# Designing a minibinder against a YlxR domain-containing protein

A surface crowded with lysine and arginine poses an awkward chemical problem. These long, charged side chains are comfortable in water, and a binder must compensate for any water it displaces. The target here, a YlxR domain-containing protein from Bacillota, presented such a site, built from strands, loops and a few helical residues.

Target sequence: MKKPKKIPLRKCIGCSESKPKQELIRIVKNKDNEVFIDSTGKANGRGAYLCRNTKCFDSAIKHRAIQRALSQDVPKETVDELRRTLEDL

The 89-residue starting minibinder: SEEEKEEIIEVPKDYTEDELYELLLERSKEFVKRYKIKNPEDMYIDDLGGGRIAIYYRIDDYLEAYLEIELKDNKLIIYSVVQPREKSQ

The predicted pose of the binder on its target:
Amino acid sequence: MKKPKKIPLRKCIGCSESKPKQELIRIVKNKDNEVFIDSTGKANGRGAYLCRNTKCFDSAIKHRAIQRALSQDVPKETVDELRRTLEDL
Amino acid sequence: SEEEKEEIIEVPKDYTEDELYELLLERSKEFVKRYKIKNPEDMYIDDLGGGRIAIYYRIDDYLEAYLEIELKDNKLIIYSVVQPREKSQ
Repeated sequence: MKKPKKIPLRKCIGCSESKPKQELIRIVKNKDNEVFIDSTGKANGRGAYLCRNTKCFDSAIKHRAIQRALSQDVPKETVDELRRTLEDL
Repeated sequence: SEEEKEEIIEVPKDYTEDELYELLLERSKEFVKRYKIKNPEDMYIDDLGGGRIAIYYRIDDYLEAYLEIELKDNKLIIYSVVQPREKSQ
């Protein structure tokens, strides 16, 4: 008997809504403390998720939700790069 | 081919997010040994929301080891399974 496949849910750190993983963007911190948008969904490291819009990203930055989720400061240059990448999706 | 395990432990206290993360990593060491995972650094961790966190270890191109810990109502629920890897796209 095959086990039914569950759609994995993740919580957006911008709006706090839980959504299917595929509807969200994963931001990952790897072992070298590099922070980037992970288009694969499986990049090694610790992941945090956002809705695919700049509203949730800006909210997460404003309320420091990204820094709490990744347990580190995110330099402004990295914030700008993440936002640019998000806008190009 | 399928190996699924669940353990429920009554606990007298709430765990902080950092304590839950540390517990996940500690329990994952037993998992790494059990499945003889060759590269335990090839892993990712996701916060699933609601006091649930999970770690995914790559076994090979086709299989992954999944370990989840949930803290709910003074119970620590520890779930593990070997499952097919999902495609990234």

Every complex structure was predicted, and every effect on binding was computed from those models rather than measured. Each variant was made from the running best, initially the starting design. Residues belong to the binder unless identified as the target's.

## M to N at position 43 and D to E at position 46

Both positions lay in the binder's second strand. The backbone of M43 hydrogen-bonded to target N44 and G45. D46 formed salt bridges with target R10 and R26 and a hydrogen bond with target Y49.

The predicted verdict on this pair was a large loss. No reliable bound arrangement emerged, and this variant alone could not separate the two replacements.

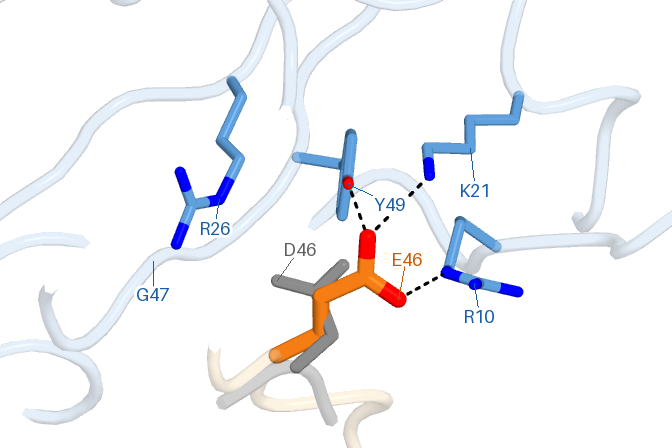
D to E at position 46 is shown with the old side chain gray, the new one orange, and target R10, K21, R26 and Y49 blue. Only one of the repeated predictions is pictured each time, with dashes for its possible hydrogen bonds; the text counts only contacts that most of the models share.

## D to G at position 46 and R to Y at position 85

D46 bridged two target arginines, while the loop residue R85 sat near the like charge of target K42.

This variant looked like a long step backward in the prediction. Its position on the target was uncertain. Losing the carboxylate may have outweighed any relief from charge repulsion.

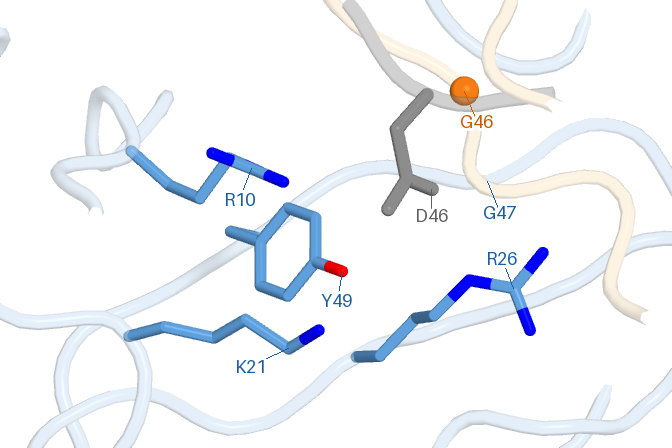
D to G at position 46 is shown with target R10, K21, R26 and Y49.

## D to E at position 46

Here the replacement of D46, the partner of target R10, R26 and Y49, was examined alone.

Predicted binding was greatly diminished, and the new contacts could not be assigned. Glutamate keeps the charge but adds a methylene group, so the site probably depended on the exact reach of the carboxylate.

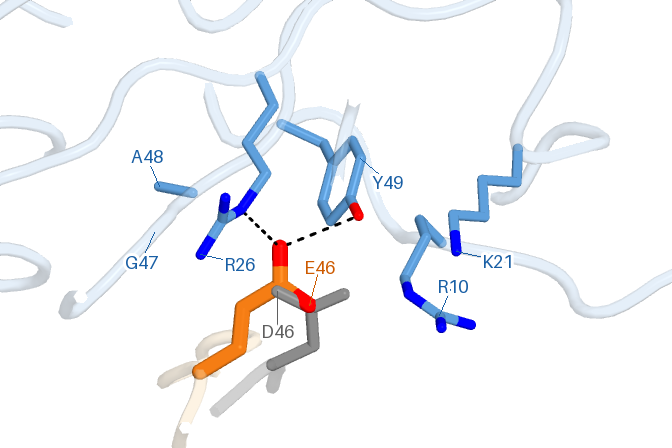
D to E at position 46 appears beside target R10, R26, A48 and Y49.

## D to W at position 46 and S to Y at position 88

D46 lay against target R10 and Y49, whereas S88, in the terminal loop, only grazed target T40 and K42.

With the running best as the baseline, these replacements sharply lowered predicted affinity. The model gave no dependable placement. A bulky, neutral indole was probably a poor substitute for a small acid between arginines, although the effect of Y88 was not isolated.

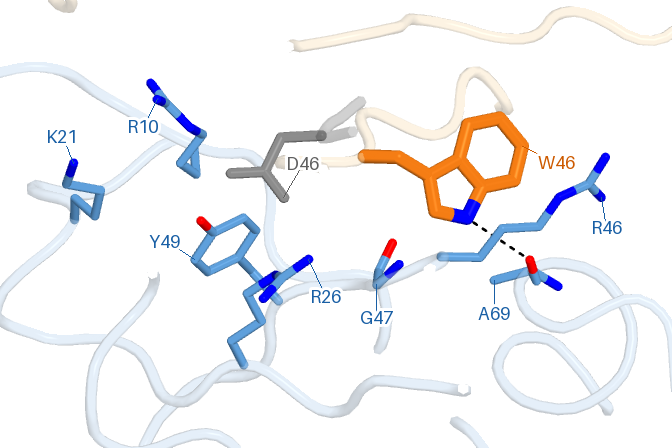
D to W at position 46 is drawn with target R10, R26, R46, Y49 and A69.

## Y to F at position 56 and E to D at position 86

Y56, in the third strand, hydrogen-bonded to target R10. The backbone of loop residue E86 bonded to target K42.

In this variant, interaction with the target was predicted to be disfavoured, and the bound geometry was unresolved. Removal of the tyrosine hydroxyl, shortening of the acid, or both could have been responsible.

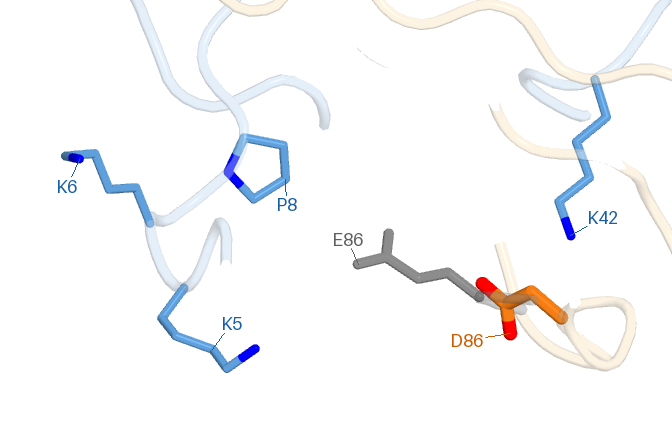
E to D at position 86 is shown with target K5, K6, P8 and K42.

## D to W at position 46 and R to V at position 85

D46 paired with target R10 and R26, and R85 lay close to target K42.

Following these replacements, computed binding was greatly reduced, with no trustworthy complex to inspect. The missing aspartate was the likeliest cause, since every variant lacking it had fared similarly.

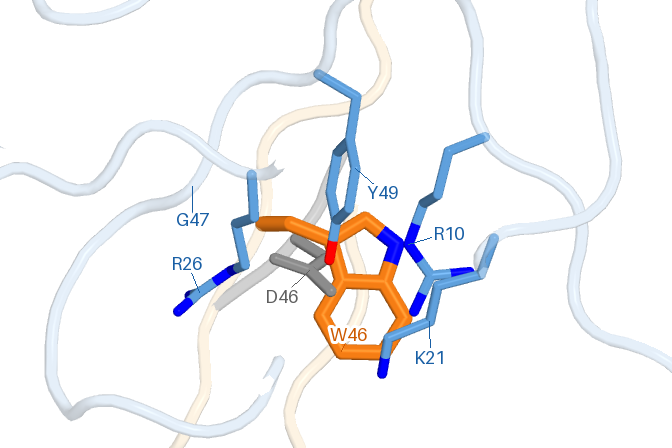
D to W at position 46 is overlaid on the earlier design's pose, with target R10, K21, R26 and Y49.

## Y to W at position 21 and M to L at position 43

Y21, in the first helix, rested against target R46. M43 met target N44 and G45 through its backbone.

The computed verdict was a heavy loss. The binder could not be placed with confidence, so contacts did not explain why two fairly conservative replacements cost so much.

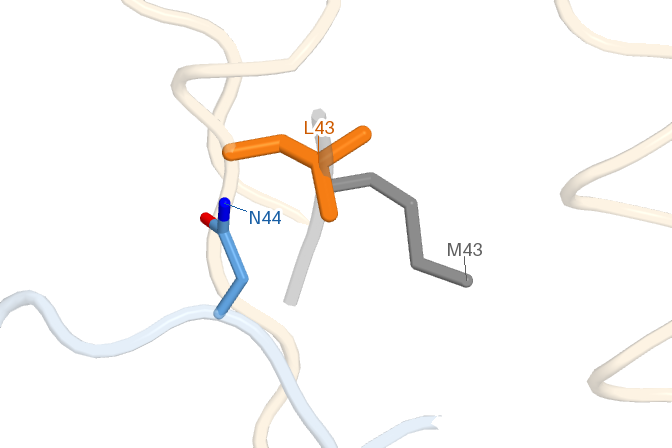
M to L at position 43 appears beside target N44.

## L to D at position 48

L48, in the second strand, leaned on target R10.

The modelled variant looked like a major step backward, and its docking was uncertain. An acid near arginine might seem attractive, but leucine probably supplied nonpolar packing that aspartate could not. Aspartate is also a poor strand former.

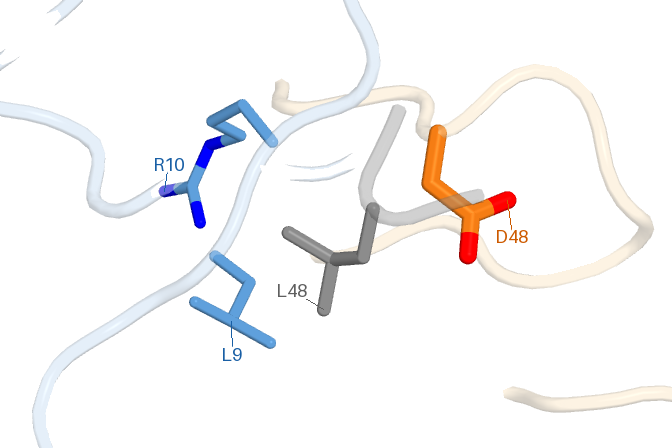
L to D at position 48 is overlaid on the earlier design's pose, with target L9 and R10.

## D to L at position 47

Here the replacement fell on D47, a second-strand residue that only brushed target R10 and G47.

Predicted binding was greatly enhanced, and this variant became the running best. L47 made a backbone-to-backbone hydrogen bond with target G47 and packed against target A48 and A69. Its neighbour L48 gained contact with target P8 and a backbone bond with target K11, and D18 gained a salt bridge with target R46. D46 lost its packing against target R10.

Leucine probably suited the small nonpolar patch formed by the two alanines, letting the strand settle and pair along more of its length. All later variants carried L47.

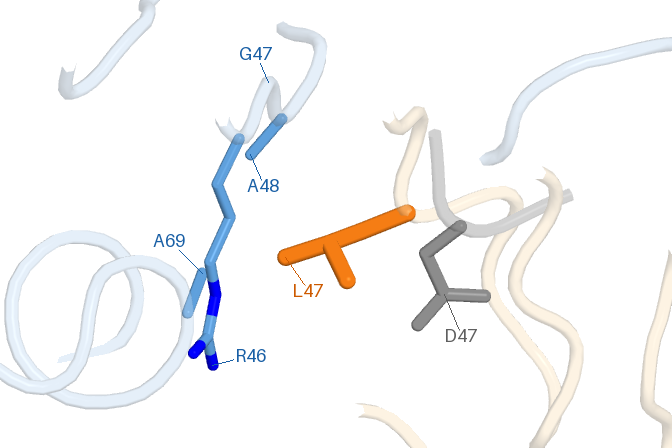
D to L at position 47 is shown with target R46, G47, A48 and A69.

## G to D at position 50

G50, in the loop after the second strand, made only glancing contact with target K11.

Relative to the running best, the replacement greatly lowered predicted affinity. D50 found no stable partner. The salt bridges from D18 to target R46 and from E64 to target K5 disappeared, as did L48's contact with target P8, although D46 regained packing against target R10. Glycine may have allowed a turn that aspartate strained.

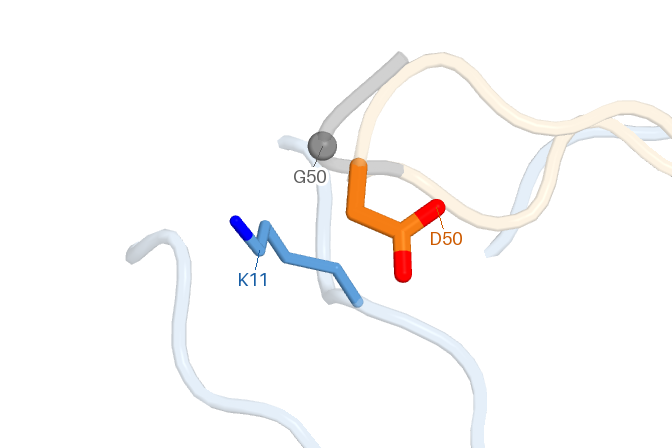
G to D at position 50 appears beside target K11.

## D to T at position 18 and D to E at position 42

D18, in the first helix, formed a salt bridge with target R46 and a hydrogen bond with target S71. Loop residue D42 hydrogen-bonded to target N44.

With this pair, the modelled interaction was strongly disfavoured. T18 held no lasting contact, E42 scarcely met target N44, and Y66 lost its packing against target K6 and P8. Both replacements removed polar bonds, so either might have driven the loss.

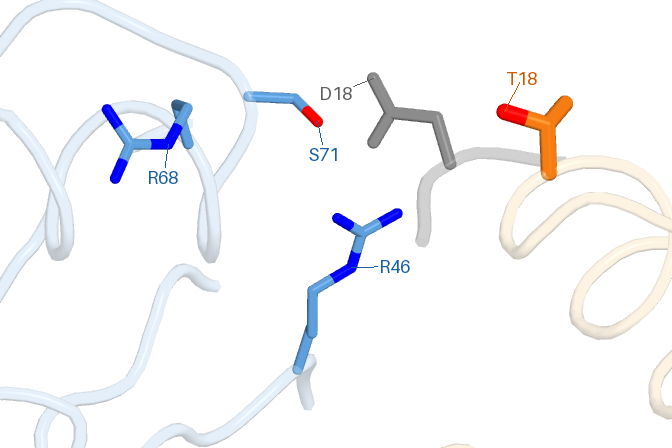
D to T at position 18 is drawn with target R46, R68 and S71.

## E to M at position 17 and K to R at position 87

E17, in the first helix, lightly touched target A69. K87, in the terminal loop, did the same with target K42.

Following these replacements, predicted binding was reduced. Neither new residue engaged the target consistently, although L47 gained packing against target R46. These small shifts did not clearly explain the decline.

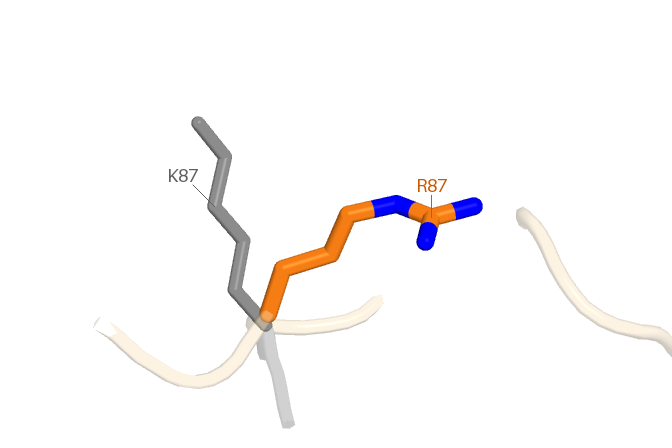
K to R at position 87 is shown, with no target residue near enough to draw.

## Y to Q at position 21 and E to T at position 41

Y21 lay against target R46, while loop residue E41 was only marginally in contact with target N44.

The predicted verdict was a large loss. T41 remained marginal, Q21 had no persistent partner, and D18 lost its bonds to target R46 and S71. The tyrosine ring may have positioned the target arginine for its salt bridge, though Y21 was never replaced alone.

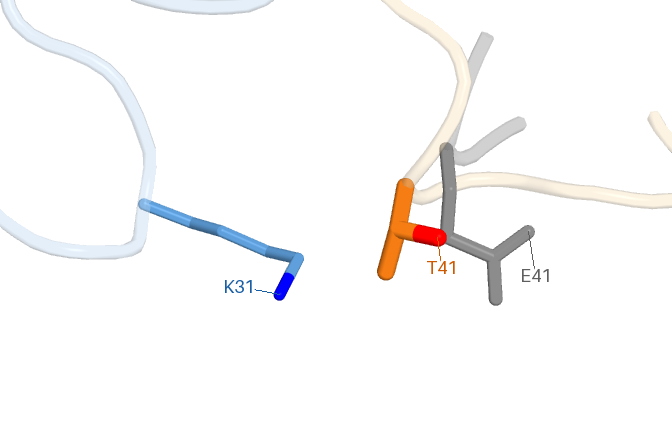
E to T at position 41 appears with target K31.

## M to A at position 43 and I to V at position 45

Both second-strand residues hydrogen-bonded through their backbones, M43 to target N44 and I45 to target R26, G45 and G47.

In the prediction, this variant looked like a wash, and it was not kept. V45 preserved the backbone bonds, while A43 only skimmed target N44 and G45. E86 gained a salt bridge with target R10, and Q83 lost a bond to target K6. Valine, β-branched like isoleucine, probably maintained the strand's shape.

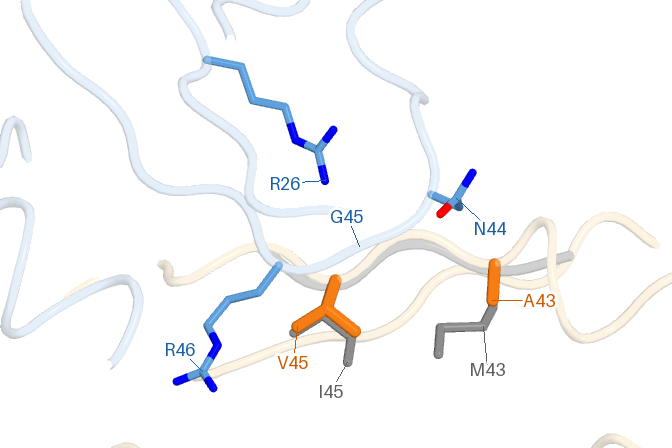
M to A at position 43 and I to V at position 45 are shown with target R26, N44, G45 and R46.

## L to I at position 48

Here an isomer was examined in place of L48, which packed against target P8 and R10 and paired with the backbone of target K11.

Computed binding was essentially unaffected, and the running best kept leucine. I48 retained the contacts with target R10 and K11 but not target P8, and Y66 lost its packing against target K6 and P8. A nonpolar side chain with intact strand pairing apparently sufficed.

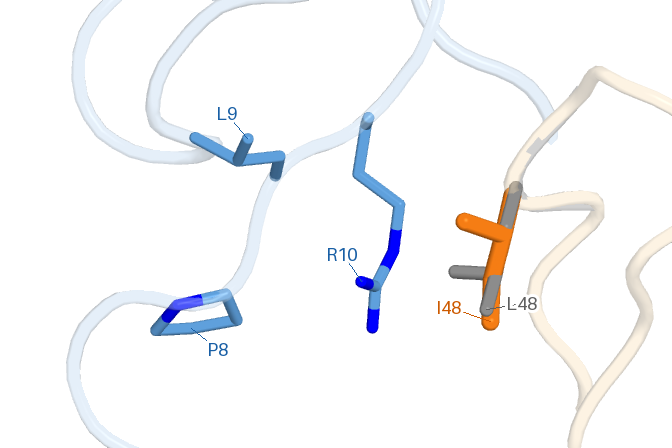
L to I at position 48 is drawn with target P8, L9 and R10.

## Y to D at position 66

Y66, in the fourth strand, rested on target K6 and P8.

Against the running best, this replacement lowered predicted affinity. D66 formed no lasting contact, L48 parted from target P8, and Y79 parted from target K6. The preceding variant had tolerated losing Y66's contacts, so the cost here may have come from the added charge or from wider loosening of the packing.

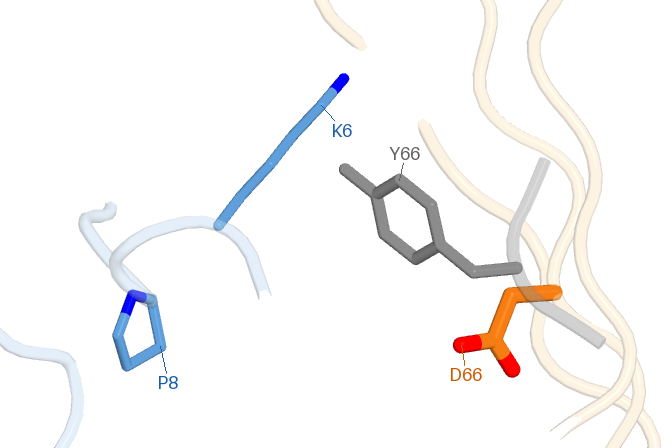
Y to D at position 66 appears beside target K6 and P8.

## L to E at position 23 and R to Q at position 85

L23, in the first helix, had no regular contact with the target. R85 bonded through its backbone to target K5 but held a positive charge near target K42.

Following these replacements, predicted binding was enhanced, and both entered the running best. E23 stayed out of the interface. Q85 kept the backbone bond and added a hydrogen bond to target K42. E86 gained a salt bridge with target R10, while E64 lost one with target K5. Exchanging repulsion for a hydrogen bond was a plausible cause, but E23 might also have contributed by making the binder more negative.

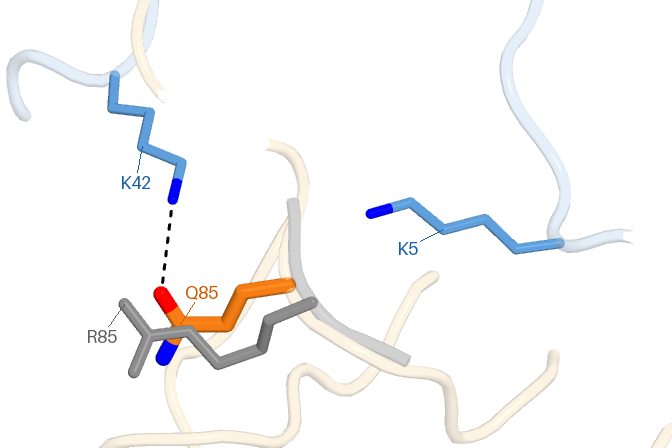
R to Q at position 85 is shown with target K5 and K42.

## The final design and what the target wants

The best design combined L to E at position 23, D to L at position 47 and R to Q at position 85. Its interface was modelled with confidence, and its predicted binding was far better than that of the starting design.

Final sequence: SEEEKEEIIEVPKDYTEDELYEELLERSKEFVKRYKIKNPEDMYIDLLGGGRIAIYYRIDDYLEAYLEIELKDNKLIIYSVVQPQEKSQ

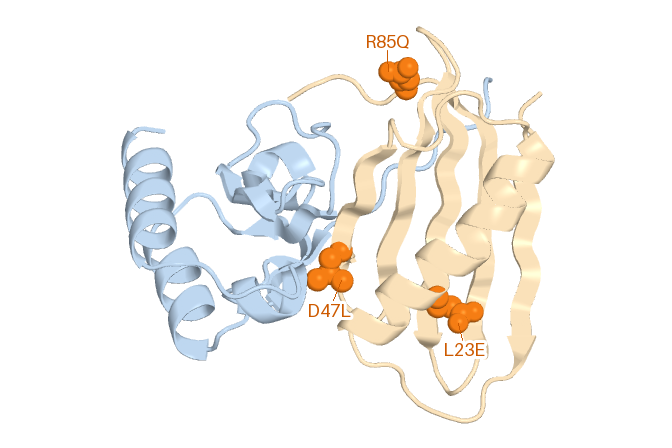
The whole final complex is shown with the target pale blue, the binder pale orange, and side chains that differ from the start as orange spheres.

The predictions favoured an interface centred on the binder's second strand, whose backbone paired with target G45, G47 and K11. On that strand they preferred aspartate at position 46 for target R10, R26 and Y49, leucine at 47 for the patch around target A69, and leucine or isoleucine at 48. Either isoleucine or valine appeared to serve at 45.

Around the strand, the models favoured glycine at position 50 and tyrosine at 66. Paired replacements gave less direct support for an acid at 18 and tyrosine at 21 beside target R46, tyrosine at 56 beside target R10, and a neutral hydrogen-bonding residue at 85 near target K42.

The predictions argued against lengthening or removing the acid at position 46, and against adding acids simply because the target is basic. Aspartate fared worse than the uncharged residue at positions 47, 48, 50 and 66, where packing or backbone shape seemed to matter more than charge.